The target is a HIRAN domain-containing protein from Marseilleviridae, possibly a single domain of the full protein. Its site comprises an exposed strand edge, the neighbouring strands, a helix bearing glutamates and a largely hydrophobic C-terminal loop.

Target sequence: MDKVNSLLAKKKFGKAYALLRVGDVVVIQKKGEKFPEEETEIVLSKTEGKLTTFYGSMFGYLPRDTSEILRVVGHEENAEERFGFVLE

Starting binder, a 91-residue minibinder: MSRLKRNLEVFKLALKLVDELKAKGPNARTLKGEYDDGNVSIEVEVEKDSNGDIKKVYVNVYIDGEVISFYFYEESVKDLLKVAEKKVRKQ

Here is the predicted structure of the unmutated complex.
Amino acid sequence: MDKVNSLLAKKKFGKAYALLRVGDVVVIQKKGEKFPEEETEIVLSKTEGKLTTFYGSMFGYLPRDTSEILRVVGHEENAEERFGFVLE
Amino acid sequence: MSRLKRNLEVFKLALKLVDELKAKGPNARTLKGEYDDGNVSIEVEVEKDSNGDIKKVYVNVYIDGEVISFYFYEESVKDLLKVAEKKVRKQ
């Protein structure tokens, strides 16, 4: 957690992406906002340098770039099983 | 059929409806479908980008007298299918 957060703070997003895990709980800064808002999402997949995350407040599945992650704040074990599809 | 397998088939039906919307022209934004002889009803609504391409998909699933709602982005479809299929295999 500390190493990936250090890399994110240094904007070393390629290295941070390599250390991110499925199940990591991440704080996202919404891009394009004049006054940035933060939200918490869970990493569900890593594919070809991109992320797909789960936003539980609205049952949303969002594409994310590592550059949108401010920090990792936790980790959810079995995130794919618990959040991978809402129709349970 | 297990609930996980049914849920994967329902998701695939939602994707089929989205593909049908692509063929219906720029003003078509919603489509409805049924699964399991009408025991499951699905409604999709799409948001399009500035080029008219589908960007975001909202889904309502009516099953067992309840409604389940979620959304996803078109660019995440391959990842979501992969996650859902992995979950079914682990059952």

All structures and binding effects here are computed predictions, not measurements.

At the start, Y71 and Y73 on the binder's fourth strand pair through backbone hydrogen bonds with the target's F59 and Y61. The binder's first helix and sheet gather around target F85 and L87, while its second helix runs from target S45, T47 and T52 to E80 and E81. Substitutions are always in the binder.

We begin with K86Y, in the second helix, and the predicted outcome is a loss of affinity. Tyrosine still rests against target E80 but cannot make the lysine's salt bridge. That missing charge pair is a plausible cause, although contacts also shift around the target's C-terminal loop. The starting sequence remains the working design.

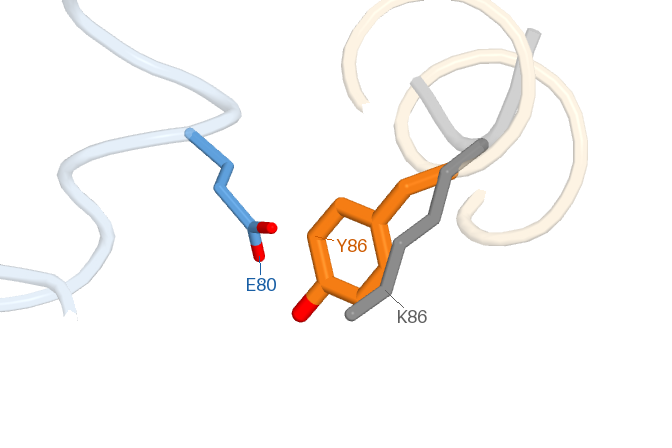
K86Y beside target E80, with the old side chain in gray, the new one in orange and target residues in blue. In every panel, a dashed line is a polar contact in that particular model; some don't hold up in repeat predictions, and the text doesn't count them.

The sequence containing L4N, in the first helix, is predicted to bind more tightly. Leucine lay against target E88, whereas asparagine only grazes target E81. A polar residue may suit these acidic surroundings better, or the benefit may be indirect: binder F70 now reaches target F85, and binder S76 hydrogen-bonds to target T52. L4N enters the working design.

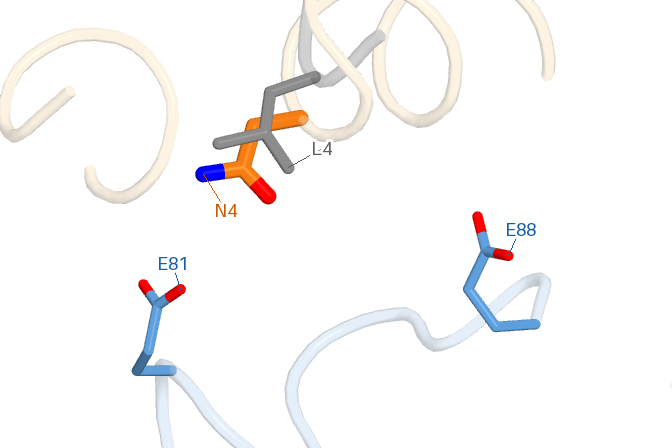
L4N with target E81 and E88.

After F72I/Y73H/V83I, the binder is predicted to bind tighter. On the fourth strand, I72 sits against target Y61, which the phenylalanine scarcely reached. H73 keeps the backbone pairing and the contact with target P63 but gives up L62. In the second helix, the longer I83 trades target G84 for L44 and E80. Closer nonpolar packing could explain the gain, though no single substitution can be credited. All three are carried forward.

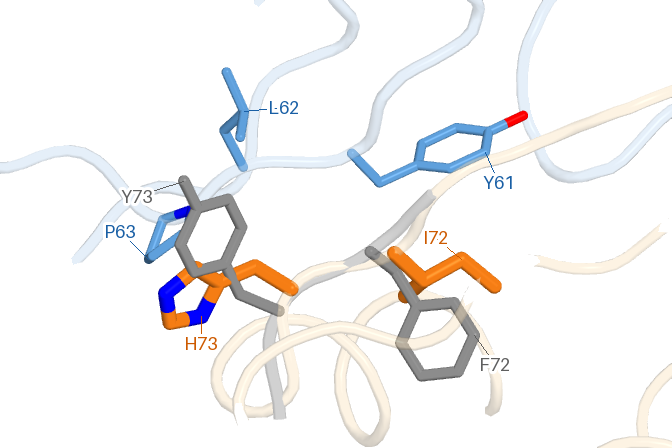
Y73H and F72I with target Y61, L62 and P63.

For K87L, in the second helix, the prediction is a gain of affinity. The lysine hydrogen-bonded to the backbone of target E81 and G84; leucine forgoes those bonds and lies against both E80 and E81, presumably using the glutamates' nonpolar stems. Binder R6 also picks up a hydrogen bond to the backbone of target L87. The working design takes K87L.

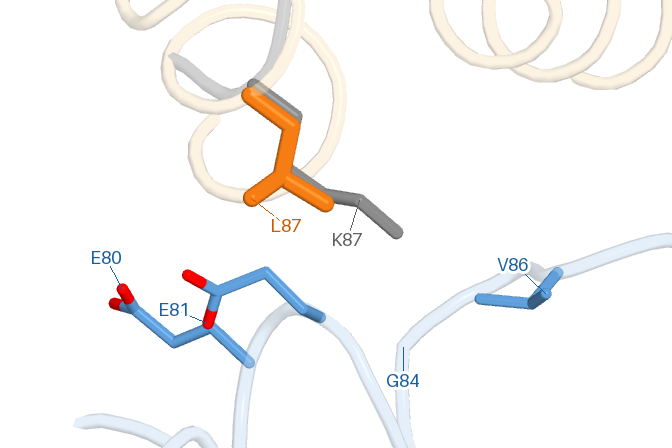
K87L with target E80, E81, G84 and V86.

The sequence containing F70M, on the fourth strand, is expected to bind about as tightly as the working design. Methionine keeps target Y61 and F85 and exchanges L87 for F59. A flexible hydrophobic chain seems able to stand in for the ring, but with no advantage, so F70 stays.

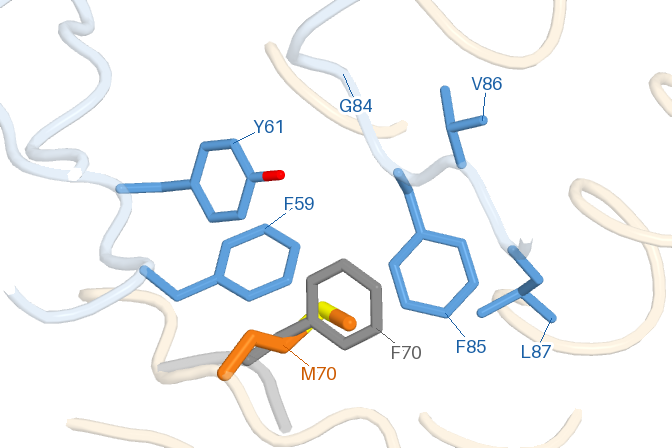
F70M with target F59, Y61, G84, F85, V86 and L87.

After F11Y/I68K/H73K, the binder is expected to bind far more loosely, and the set is dropped. No reliable complex emerges, so only the old contacts can guide us: binder F11 lay against target F85, I68 against L87, and H73 against P63. Adding a hydroxyl and charges to these nonpolar contacts could be costly, but the effects cannot be separated.

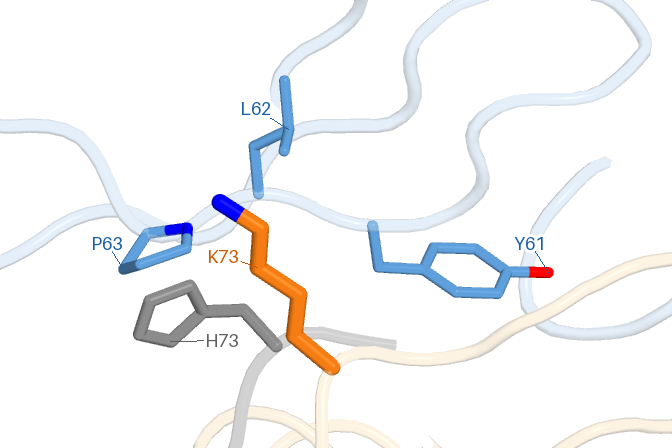
H73K with target Y61, L62 and P63.

The next round tries L87Y, and the predicted outcome is a large loss of affinity. Binder L87 fitted against target E80 and E81, and with tyrosine the binder cannot be placed with confidence. Since leucine also outdid lysine, the position seems to favor a compact nonpolar side chain, with the ring perhaps too bulky. Leucine is retained.

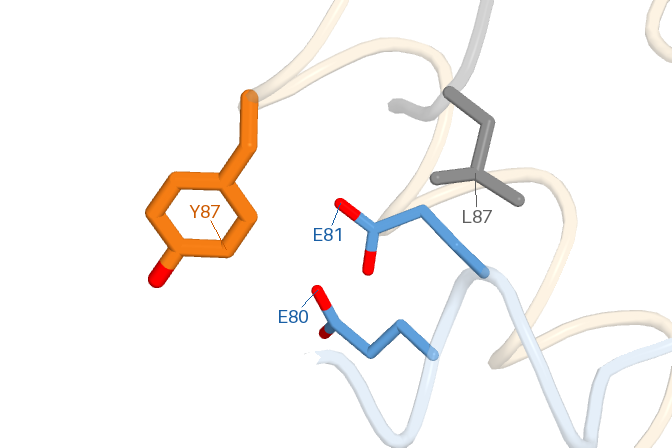
L87Y, laid onto the earlier design's pose, with target E80 and E81.

The sequence containing N7E, in the first helix, is predicted to bind much more loosely. Asparagine touched target V86 and L87; glutamate touches F85 and L87, and binder R6 loses its hydrogen bond to that loop's backbone. A negative charge is probably hard to accommodate against these hydrophobic residues. We keep N7.

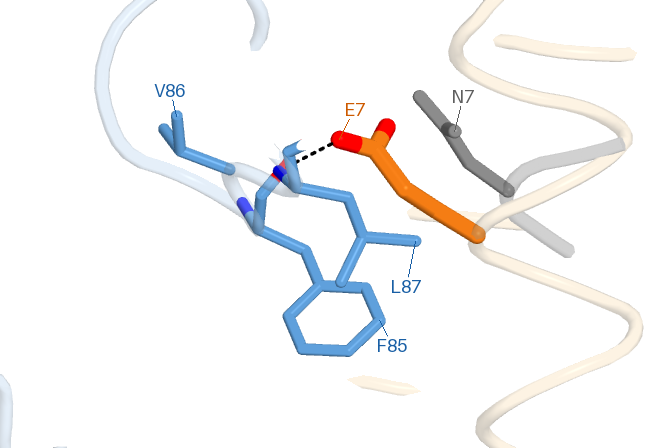
N7E with target F85, V86 and L87.

After R6E/F11Y/I83F, the binder is predicted to bind far more weakly, and none of the three is kept. The model offers no trustworthy arrangement. Glutamate cannot donate the hydrogen bond that binder R6 gave the backbone of target L87, tyrosine adds polarity beside target F85, and phenylalanine may crowd target L44 and E80. Any of these could be responsible.

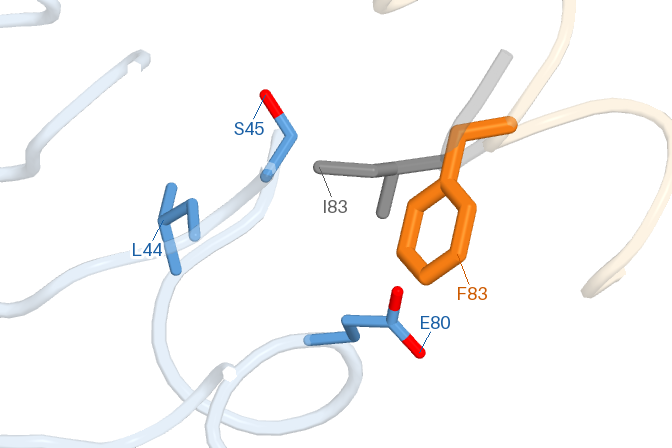
I83F, laid onto the earlier design's pose, with target L44, S45 and E80.

For Y71F/E75V/K86R, the computed result is a large loss of affinity. Binder Y71 lay along target M58, G60 and L62 while pairing the strands, E75 touched target P63, and K86 formed the salt bridge to target E80. Phenylalanine keeps the ring and arginine the charge, while valine removes an acid. With the new complex unresolved, the cause is unclear, and the working design stands.

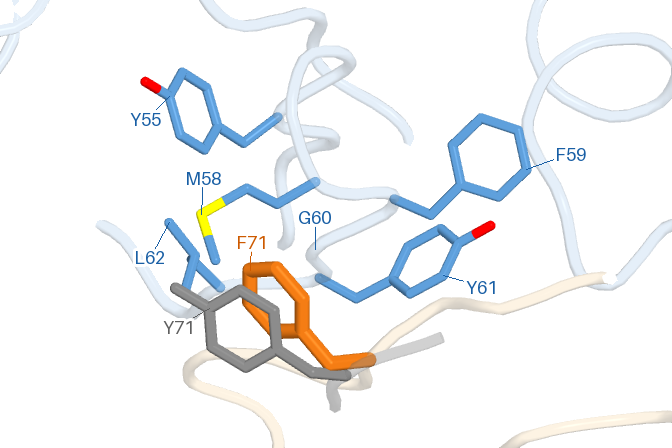
Y71F, laid onto the earlier design's pose, with target Y55, M58, F59, G60, Y61 and L62.

The sequence containing R3Y, near the binder's N-terminus, is predicted to bind with essentially unchanged tightness. Arginine formed a salt bridge with target E88, which tyrosine only brushes. This peripheral charge pair apparently contributes little, perhaps because water competes for it. R3 stays.

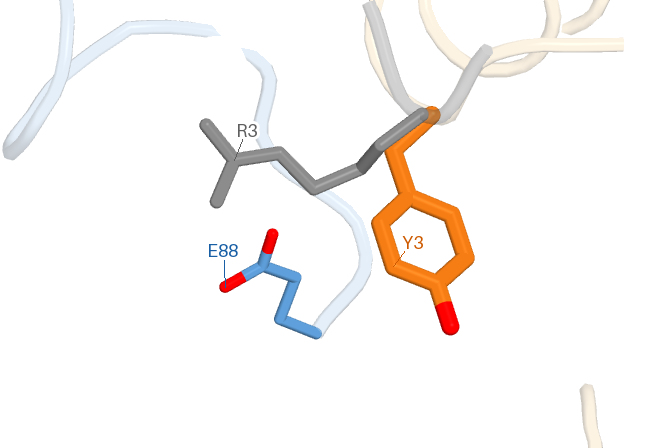
R3Y with target E88.

After Y71H/E75F/S76I, the binder is expected to bind much more loosely, and no dependable pose is found. Isoleucine cannot reproduce the hydrogen bond from binder S76 to target T52, histidine offers target M58 and L62 a smaller, more polar ring, and phenylalanine adds bulk by target P63. Their separate effects are unknown, and all are discarded.

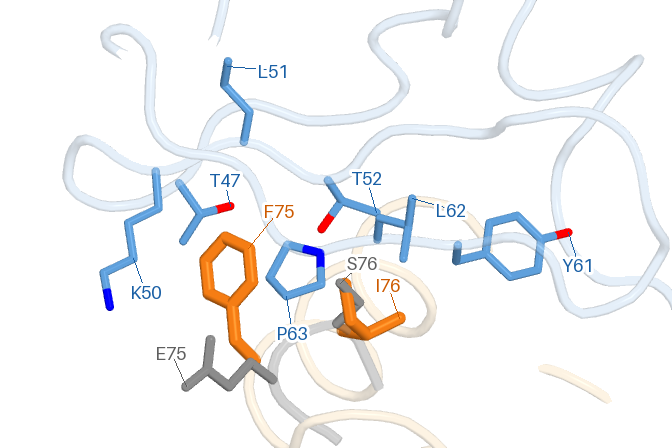
S76I and E75F with target T47, K50, L51, T52, Y61, L62 and P63.

With V10I/E75L/D79E, the predicted outcome is a large loss of affinity, so the working design is unchanged. The binder's placement is again uncertain. Its V10 contacted target F85 and L87, its E75 met P63, and its D79 hydrogen-bonded to S45, T47 and T52. Glutamate's extra carbon could misalign that hydroxyl network, though this is also another setback involving a hydrophobic residue at binder position 75.

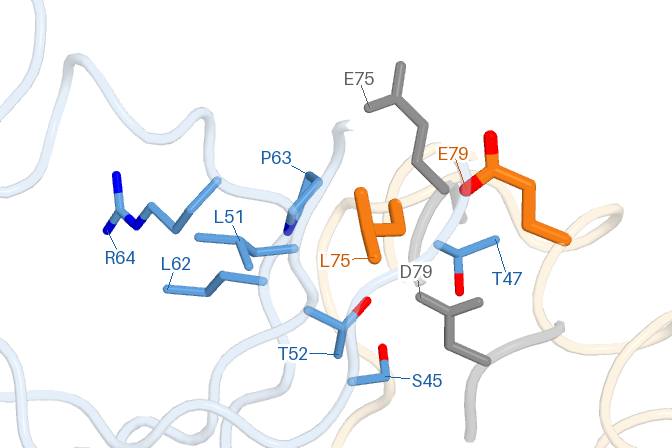
D79E and E75L, laid onto the earlier design's pose, with target S45, T47, L51, T52, L62, P63 and R64.

The sequence containing I72V, on the fourth strand, is expected to bind more loosely. Valine still touches target Y61, but binder S76 loses that ring and binder F70 loses target L87. Isoleucine's extra carbon seems to help seat the surrounding interface, and I72 is kept.

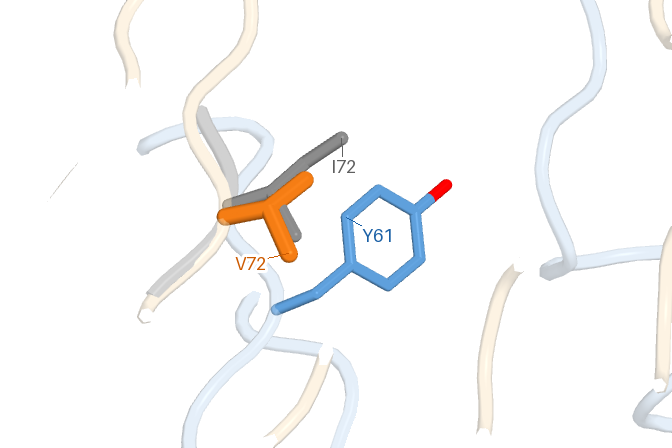
I72V with target Y61.

After N7A/I83M/K90A, the binder is predicted to bind far more weakly, and the set is left behind. The alanines shorten the side chain that met target V86 and L87 and remove binder K90's salt bridge to target E81. Methionine replaces a branched contact with target L44 and E80 by a more flexible one. Without a credible complex, we cannot apportion the loss.

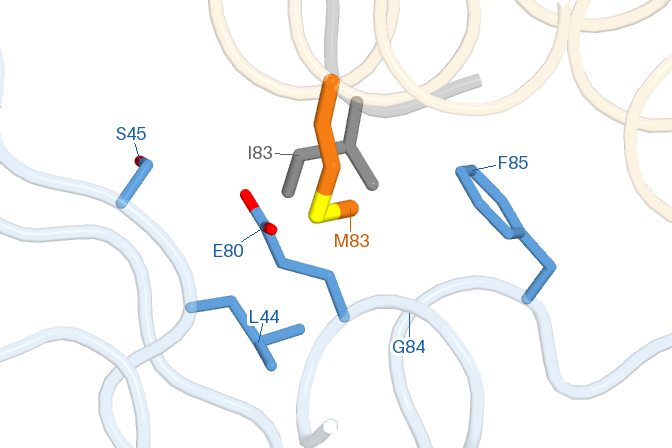
I83M with target L44, S45, E80, G84 and F85.

For V10I alone, in the first helix, the prediction is no real change in affinity. Isoleucine contacts target F85 and L87 as valine did, so there appears to be room for either. This suggests that the loss with V10I/E75L/D79E arose from the other substitutions or their combination. V10 stays.

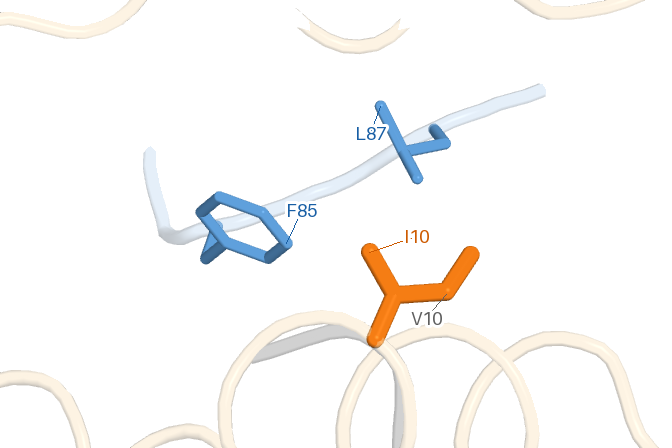
V10I with target F85 and L87.

The best design overall carries L4N/F72I/Y73H/V83I/K87L. It is predicted to bind far more tightly than the start, with a confidently modelled interface.

Final sequence: MSRNKRNLEVFKLALKLVDELKAKGPNARTLKGEYDDGNVSIEVEVEKDSNGDIKKVYVNVYIDGEVISFYIHEESVKDLLKIAEKLVRKQ

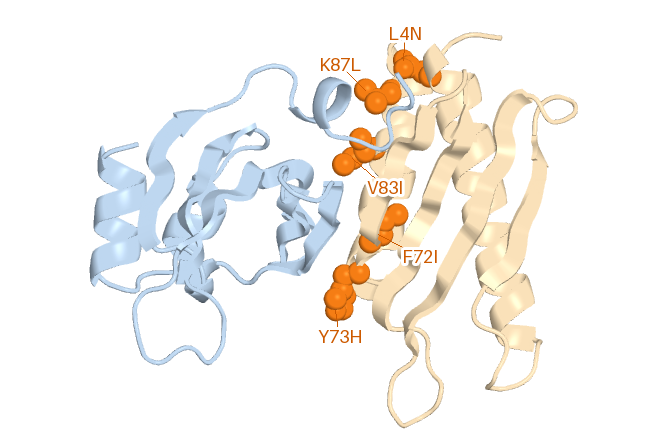
The final complex, with the target in pale blue, the binder in pale orange and side chains that differ from the start as orange spheres.

For this target, the predictions favor a binder strand that pairs with target F59 and Y61 through positions 71 and 73, with isoleucine rather than valine at 72 against the Y61 ring. Target F85 and L87 are best met by hydrophobic side chains, here binder V10, F11, V61, I68 and F70, with isoleucine tolerated at 10 and methionine at 70. Nearby, the binder is predicted to do better with asparagine than leucine at 4, and its R3 salt bridge appears dispensable.

On the binder's second helix, the favored design offers small polar S76 and D79 to the target's hydroxyl cluster, aliphatic I83 and L87 to target L44, E80 and E81, and lysines at 86 and 90 to those glutamates. The clearest things to avoid in the binder are glutamate at 7 and tyrosine at 86 or 87. Tyrosine at 11 and hydrophobic residues at 75 also warrant caution, though they were tested only alongside other substitutions.